Engineer: The target is a HypC/HybG/HupF family hydrogenase formation chaperone from an Acidimicrobiia bacterium: MCIGVPGQIVSISEAHAIVDFNGTSRNVSLLTLPEALAGDWIIAHSGFAVKRISPEEATESIKYLVDALDGPDVGSNTEGSIV

The starting binder is a nanobody, numbered sequentially along its chain: QVQLQESGGGLVQAGGSLTLSCAVSGLTASDYLLGWFRQAPGKEREFVAAIFSSDGSAYYTDSVKGRFTISRDNAKNTVFLQMNSLKPEDTAVYYCAAIIHRYSPSTGTYYDDVYWGQGTQVTVSS

Predicted starting complex, target first:
Amino acid sequence: MCIGVPGQIVSISEAHAIVDFNGTSRNVSLLTLPEALAGDWIIAHSGFAVKRISPEEATESIKYLVDALDGPDVGSNTEGSIV
Amino acid sequence: QVQLQESGGGLVQAGGSLTLSCAVSGLTASDYLLGWFRQAPGKEREFVAAIFSSDGSAYYTDSVKGRFTISRDNAKNTVFLQMNSLKPEDTAVYYCAAIIHRYSPSTGTYYDDVYWGQGTQVTVSS
Repeated sequence: MCIGVPGQIVSISEAHAIVDFNGTSRNVSLLTLPEALAGDWIIAHSGFAVKRISPEEATESIKYLVDALDGPDVGSNTEGSIV
Repeated sequence: QVQLQESGGGLVQAGGSLTLSCAVSGLTASDYLLGWFRQAPGKEREFVAAIFSSDGSAYYTDSVKGRFTISRDNAKNTVFLQMNSLKPEDTAVYYCAAIIHRYSPSTGTYYDDVYWGQGTQVTVSS
């Protein structure tokens, strides 16, 4: 399950988007965020775009994710202090 | 078969409140979105609010945040939209929907499997 990993819309077709989630492309429905445009950063839930976020918010979220993966304990939530 | 039936629409004065209900039956998927959409005269249908079956999280279009609340009654499989501080621009037919984002292995494509209610009219007079 994705816990708020941001994705950037690459392309839009027929109320669906191809969204890049940190190097992995996924199809996402835009029924819940029809104003979204290519290049926008979004949060997805269960295959639906639910929120646009600023590029700054997206960068911060990615930075926290990358920092958590660099931690020495990958099977634990010891990096929860960043949150 | 999935069936959705809305109720609670009507005429209300600006600043007033109204609660819409949607009785849902026949759901077979375990992970779906229940939501409200609306269509004003001469406009496209627009998203209003959604609640996810998986974790109960709720999302709203910007124009209704702080005024509308979506909720559900797990025991009755009913979804509600509490509309407060209503404005004339909220006038629309409101549709309840159940939506599943599906993948078709046979075609290799994604699609939205959407089940709509009949709609209920909400009219907000100034």

Analyst: All structures and effects on binding here are computed, not measured.

Engineer: What does Tyr110→Asp do in the binder's CDR3?

Analyst: Predicted affinity holds steady. Like tyrosine, aspartate rests against target Asn27, and it adds a salt bridge to target Arg26. Binder His101 loses touch with target Ser29, however, so gain and loss may cancel. The starting sequence remains the working design.

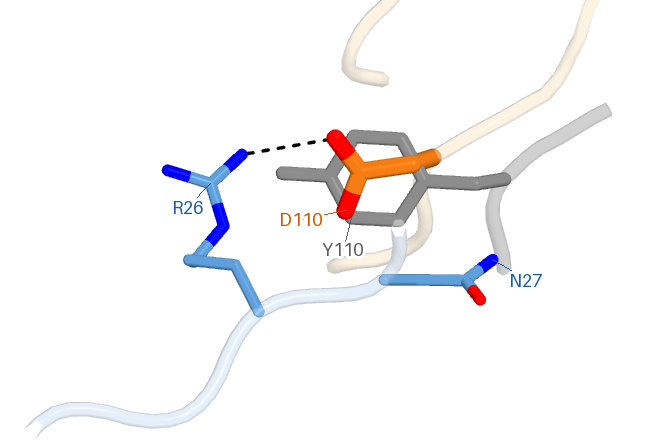
Tyr110→Asp beside target Arg26 and Asn27, with the old side chain gray, the new one orange and target residues blue. Only one of the repeated predictions is pictured each time, with dashes for its possible hydrogen bonds; only those that persist from model to model count as bonds in the text.

Engineer: And Ser54→Glu, in CDR2?

Analyst: The variant is about as likely to bind, by the model. Either side chain only grazes target His45 and Ser46, so the added charge seems to find no partner. Ser54 stays.

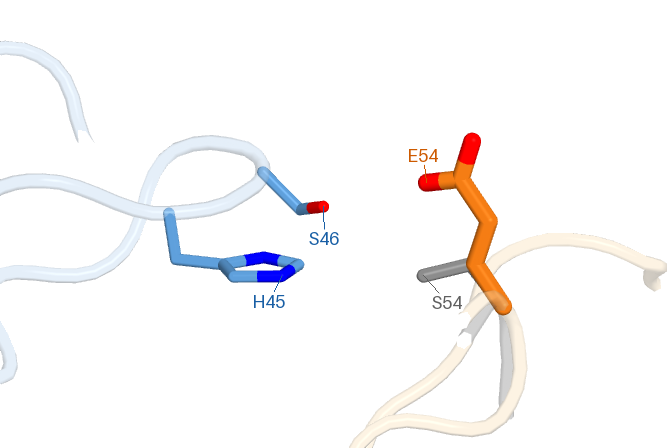
Ser54→Glu near target His45 and Ser46.

Engineer: What about Phe52→Pro and Tyr59→Phe in CDR2, with Asp112→Tyr in CDR3?

Analyst: Predicted affinity falls sharply, and the variant is dropped. In the working design, binder Phe52 covers target His45, Ser46, Phe48 and Val50, and binder Tyr59 adjoins it on target His45 and Val50. Binder Asp112 hydrogen-bonds to target Ser29 and touches Leu31. The variant cannot be placed reliably on the target. Proline removes a broad ring and constrains the backbone, but the three effects cannot be separated.

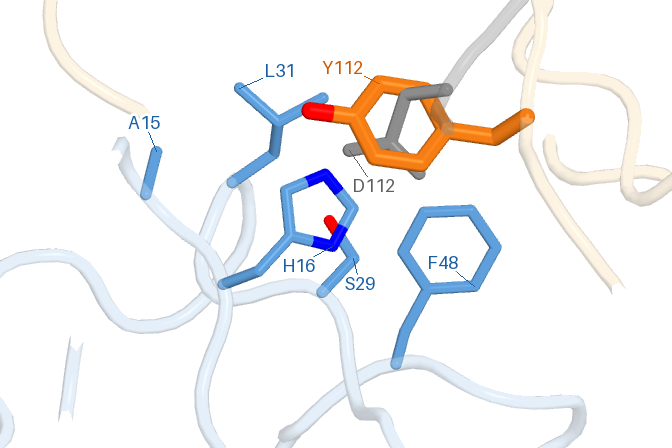
Asp112→Tyr, laid onto the earlier design's pose, with target Ala15, His16, Ser29, Leu31 and Phe48.

Engineer: How does Phe52→Tyr fare alone?

Analyst: It is expected to reduce affinity, so Phe52 stays. The only addition is a hydroxyl, yet the binding arrangement becomes uncertain. The patch around target Phe48 and Val50 may lack room for that group, or a partner to repay the cost of burying it.

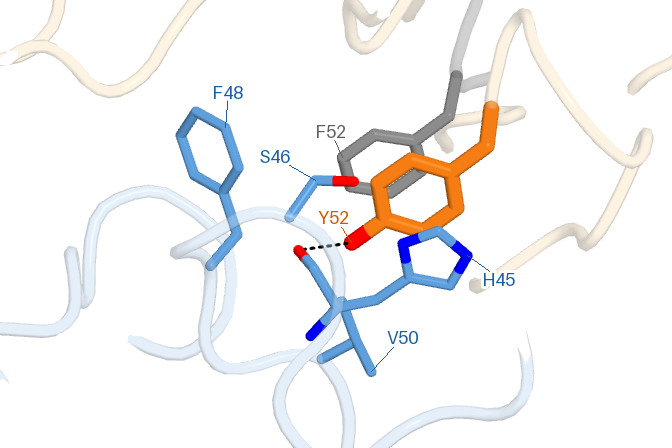
Phe52→Tyr among target His45, Ser46, Phe48 and Val50.

Engineer: What happens with His101→Ser in CDR3?

Analyst: That variant is less likely to bind, by the model, and is set aside. Binder His101 hydrogen-bonds to both the side chain and backbone of target Asn27 while lying against Ser29, Gly47 and Phe48. With serine, no dependable pose emerges. It can form hydrogen bonds but is probably too short to span this site.

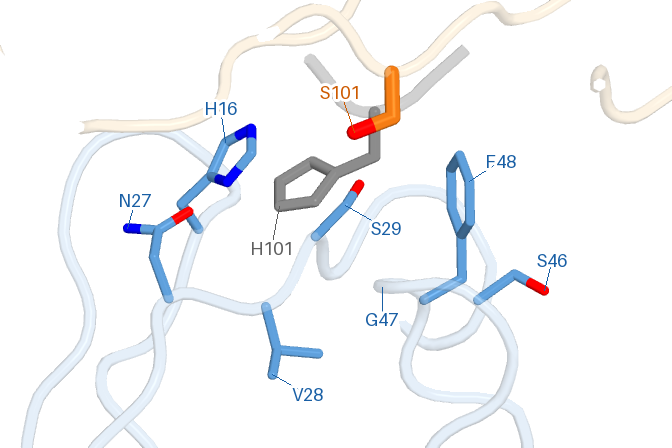
His101→Ser with target His16, Asn27, Val28, Ser29, Ser46, Gly47 and Phe48.

Engineer: And His101→Tyr?

Analyst: Predicted affinity rises, making this the working design. Tyrosine preserves the hydrogen bonds to target Asn27 and the packing on Ser29, Gly47 and Phe48, and also reaches target His16 and Ile82. A larger ring that still carries a polar group plausibly covers more surface without sacrificing those bonds.

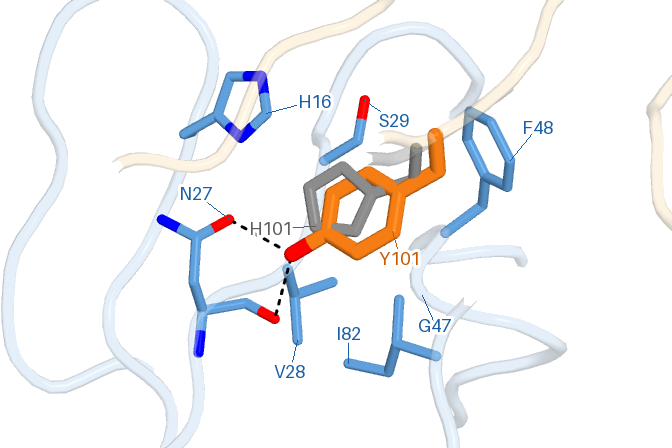
His101→Tyr with target His16, Asn27, Val28, Ser29, Gly47, Phe48 and Ile82.

Engineer: What if Tyr101→His is paired with Val114→Ala, also in CDR3?

Analyst: The pair is expected to enhance affinity, and it becomes the working design. The restored histidine bonds to target Asn27 and touches Val28, giving up His16 and Ile82. Binder Val114 only brushes target Leu31, and alanine makes no lasting contact. Binder Asp112 also loses a hydrogen bond to target His16 and its packing on Leu31.

This variant differs from the starting sequence only by Ala114, which points to that replacement as the source of its advantage. The contacts do not explain why.

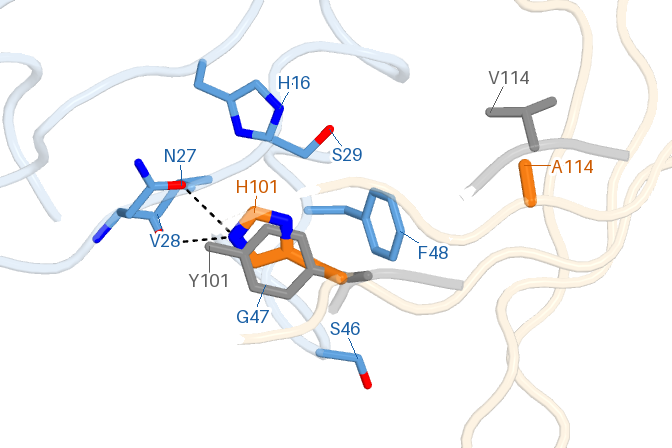
Tyr101→His and Val114→Ala, with target His16, Asn27, Val28, Ser29, Ser46, Gly47 and Phe48.

Engineer: Does Ala29→Ser in the binder's CDR1 change anything?

Analyst: Predicted affinity is essentially unchanged. Neither residue is in steady contact with the target, so the hydroxyl has little to offer the interface. The binder keeps Ala29.

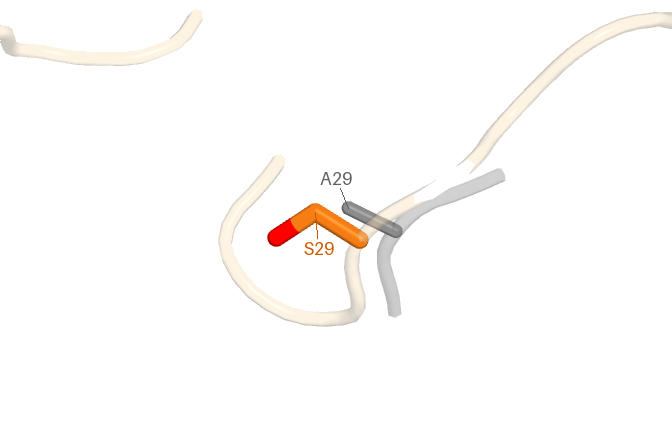
Ala29→Ser in the binder, with no target residue close enough to draw.

Engineer: How about Tyr110→Trp?

Analyst: No real change in affinity is expected. Tryptophan leans on target Asn27 as tyrosine does, and its larger ring gains no new partner. The working design retains Tyr110.

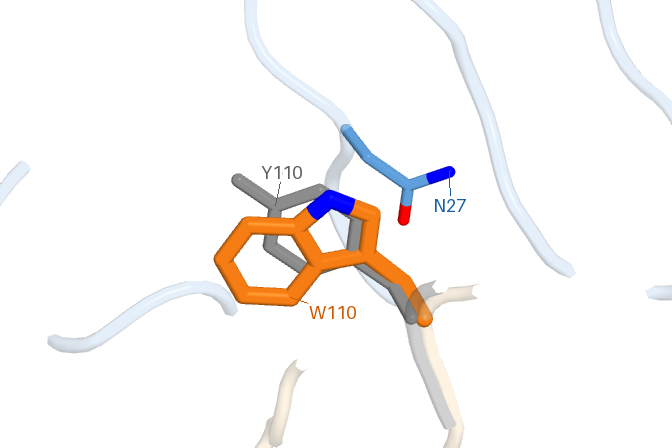
Tyr110→Trp against target Asn27.

Engineer: What comes of Asp55→Lys in CDR2 together with Asp112→Ala?

Analyst: By the model, this variant is far less likely to bind, and it is discarded. In the working design, binder Asp55 touches and hydrogen-bonds to target His45, while binder Asp112 bonds to target Ser29. Neither lysine nor alanine has a side chain that can accept those bonds, and the complex is no longer modelled with confidence. Either loss could matter, as could removing negative charge.

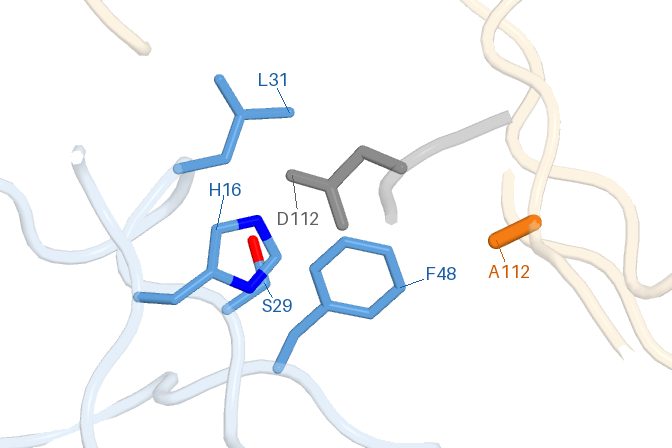
Asp112→Ala, laid onto the earlier design's pose, with target His16, Ser29, Leu31 and Phe48.

Engineer: And Leu33→Gly in CDR1, with Phe52→Leu and Ser54→Leu?

Analyst: Together they are expected to reduce affinity greatly, so none is kept. Glycine forfeits binder Leu33's contact with target Phe48. Binder Leu52 touches only Phe48 of the patch that phenylalanine covers, and Leu54 stays clear of the target. Binder Asp55 stops packing on target His45, and binder Ser57 loses its bond to it.

Binder Tyr59 gains contact with target His45, binder Asp112 bonds to target His16, and binder Asp62 is no longer close to the like-charged target Glu35. These gains apparently cannot offset the thinner hydrophobic packing, though no single replacement can be blamed.

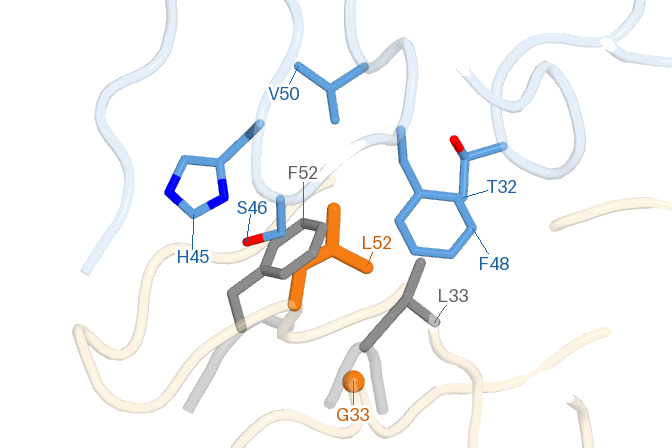
Phe52→Leu and Leu33→Gly, with target Thr32, His45, Ser46, Phe48 and Val50.

Engineer: What does Ser57→Ala do in CDR2?

Analyst: It leaves predicted affinity about level. Serine's hydrogen bond to target His45 gives way to a glancing contact. That bond seems dispensable, perhaps because binder Asp55 also engages the histidine. Ser57 remains in the working design.

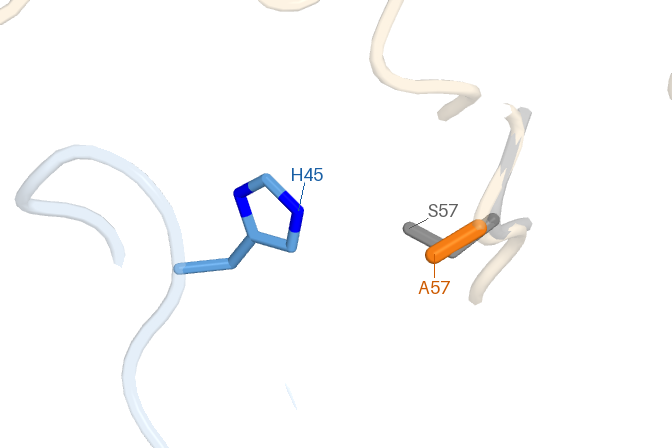
Ser57→Ala beside target His45.

Engineer: What about Ser53→Thr in CDR2, plus Ile100→Arg and Tyr110→Trp in CDR3?

Analyst: This variant is more likely to bind, by the model, and all three replacements enter the working design. Binder position 53 has no steady target contact before or after, arginine skims target Phe48 as isoleucine does, and tryptophan takes over the packing on target Asn27. These contacts leave the gain unexplained. Since Trp110 alone is neutral, the benefit probably involves Thr53, Arg100 or the combination.

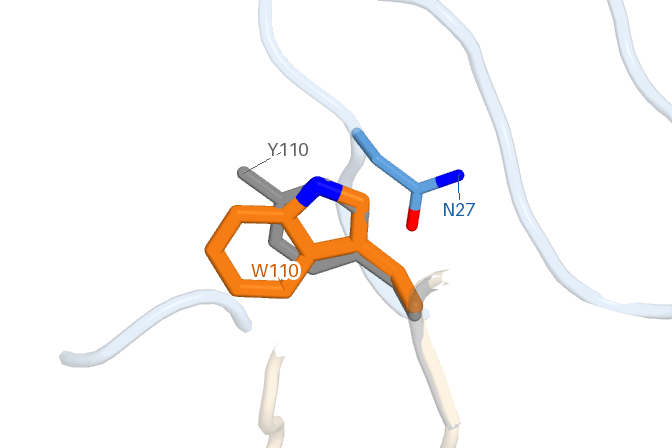
Tyr110→Trp next to target Asn27.

Engineer: How do Leu33→Tyr, Asp55→Glu and Ser57→Thr fare together?

Analyst: Predicted affinity falls steeply, and the working design stands. Binder Tyr33 lies against target Ser46, whereas leucine meets Phe48. Binder Glu55 and Thr57 both lose hold of target His45. They resemble the residues they replace, but hydrogen bonds depend on reach and angle. Their altered shapes, or a shift caused by the bulky tyrosine, could spoil the fit.

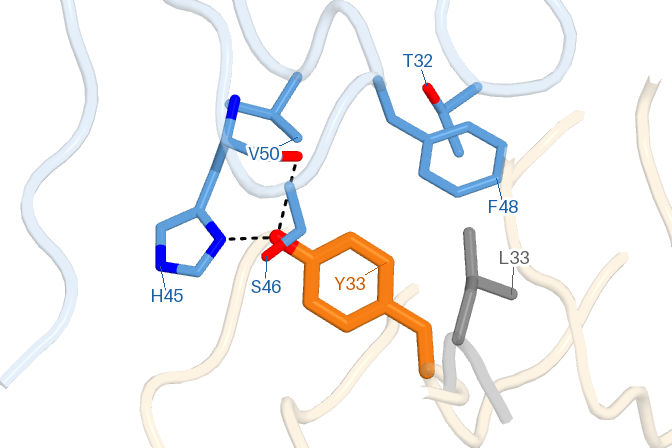
Leu33→Tyr with target Thr32, His45, Ser46, Phe48 and Val50.

Engineer: And Phe52→Val by itself?

Analyst: The variant is much less likely to bind, by the model, so Phe52 is retained. Valine touches target His45 but misses Ser46, Phe48 and Val50. Binder Ser57 loses its bond to target His45, while binder Leu33 and Asp55 pick up target Thr32 and Cys2, respectively, suggesting a shifted interface. Hydrophobicity alone seems insufficient here without the ring's breadth.

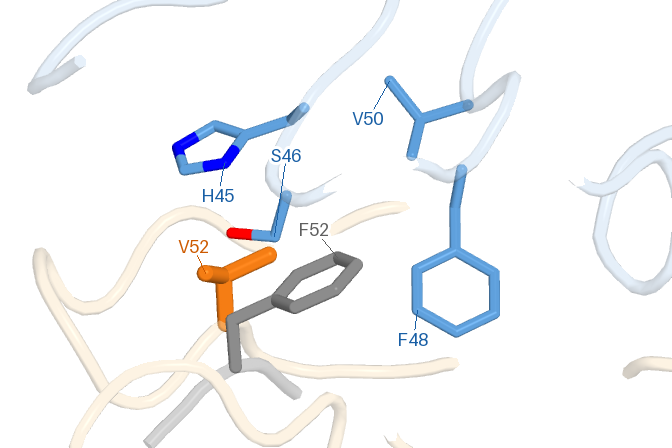
Phe52→Val among target His45, Ser46, Phe48 and Val50.

Engineer: What follows from Ser57→Ala, Arg100→Leu and His101→Arg?

Analyst: A large fall in predicted affinity, and the variant is not adopted. Binder Ala57 cannot bond to target His45, binder Asp55 stops packing there, and Leu100 loses arginine's light touch on target Phe48. Yet binder Arg101 keeps the bonds to target Asn27 and adds others to His16 and the Gly47 backbone, although it no longer packs on Asn27 or Val28. Binder Asp31 also bonds to target Ser46, and binder Asp112 regains target Leu31.

More hydrogen bonds evidently need not improve a design. Ala57 alone is neutral in an earlier background, so the CDR3 replacements are the likelier cause, but the contacts do not settle it.

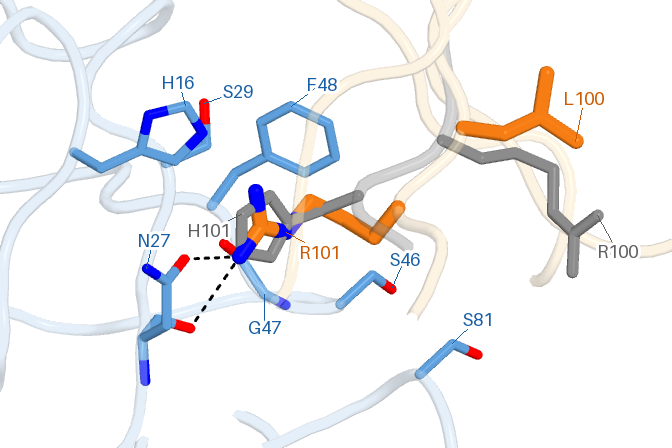
His101→Arg and Arg100→Leu, with target His16, Asn27, Ser29, Ser46, Gly47, Phe48 and Ser81.

Engineer: And Phe52→Ser with Ile99→Gln and Asp112→Glu in CDR3?

Analyst: They are expected to reduce affinity severely and are left out. Polar side chains replace both the binder's Phe52 ring and its Ile99, which nestles against target Leu31 and Phe48. Glutamate also lengthens the side chain that bonds to target Ser29. No trustworthy pose remains. Lost hydrophobic packing is a plausible cause, though the individual effects are unresolved.

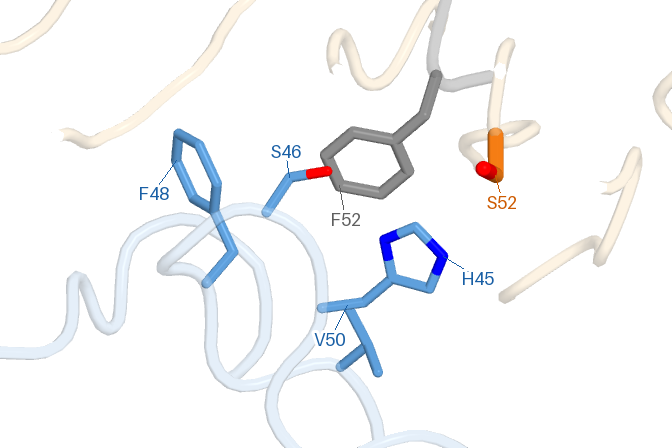
Phe52→Ser with target His45, Ser46, Phe48 and Val50.

Engineer: Which design comes out best overall?

Analyst: The one carrying Ser53→Thr, Ile100→Arg, Tyr110→Trp and Val114→Ala. By the model, it is far more likely to bind than the starting nanobody, and its interface is confidently predicted. Its sequence is: QVQLQESGGGLVQAGGSLTLSCAVSGLTASDYLLGWFRQAPGKEREFVAAIFTSDGSAYYTDSVKGRFTISRDNAKNTVFLQMNSLKPEDTAVYYCAAIRHRYSPSTGTWYDDAYWGQGTQVTVSS

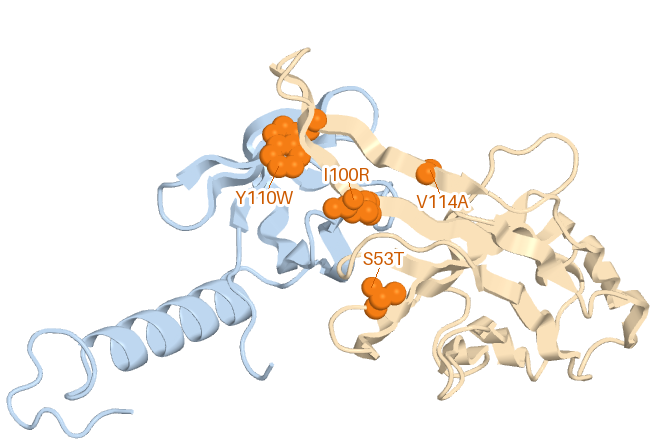
The final complex, with the target pale blue, the binder pale orange and side chains that differ from the start as orange spheres.

Engineer: So what does this target want from a binder?

Analyst: The predictions favor hydrophobic cover over target Phe48, Val50 and Leu31. Binder Phe52 is central, supported by Leu33, Ile99 and Tyr59. Framework Phe37 and Phe47 meet target Leu31 and Thr32, though no variant tests them. Binder position 101 suits a ring that can hydrogen-bond to target Asn27, either histidine or tyrosine.

They also favor keeping the short acidic side chains of binder Asp55 and Asp112, facing target His45 and Ser29, although these change only alongside other replacements. Binder positions 29, 54, 57 and 110 tolerate the single replacements tried. The gains retained come from the margins, with Ala114 and the combination of Thr53, Arg100 and Trp110.

The predictions argue against shrinking Phe52 or adding a hydroxyl to it, putting serine at position 101, and changing several central contacts at once.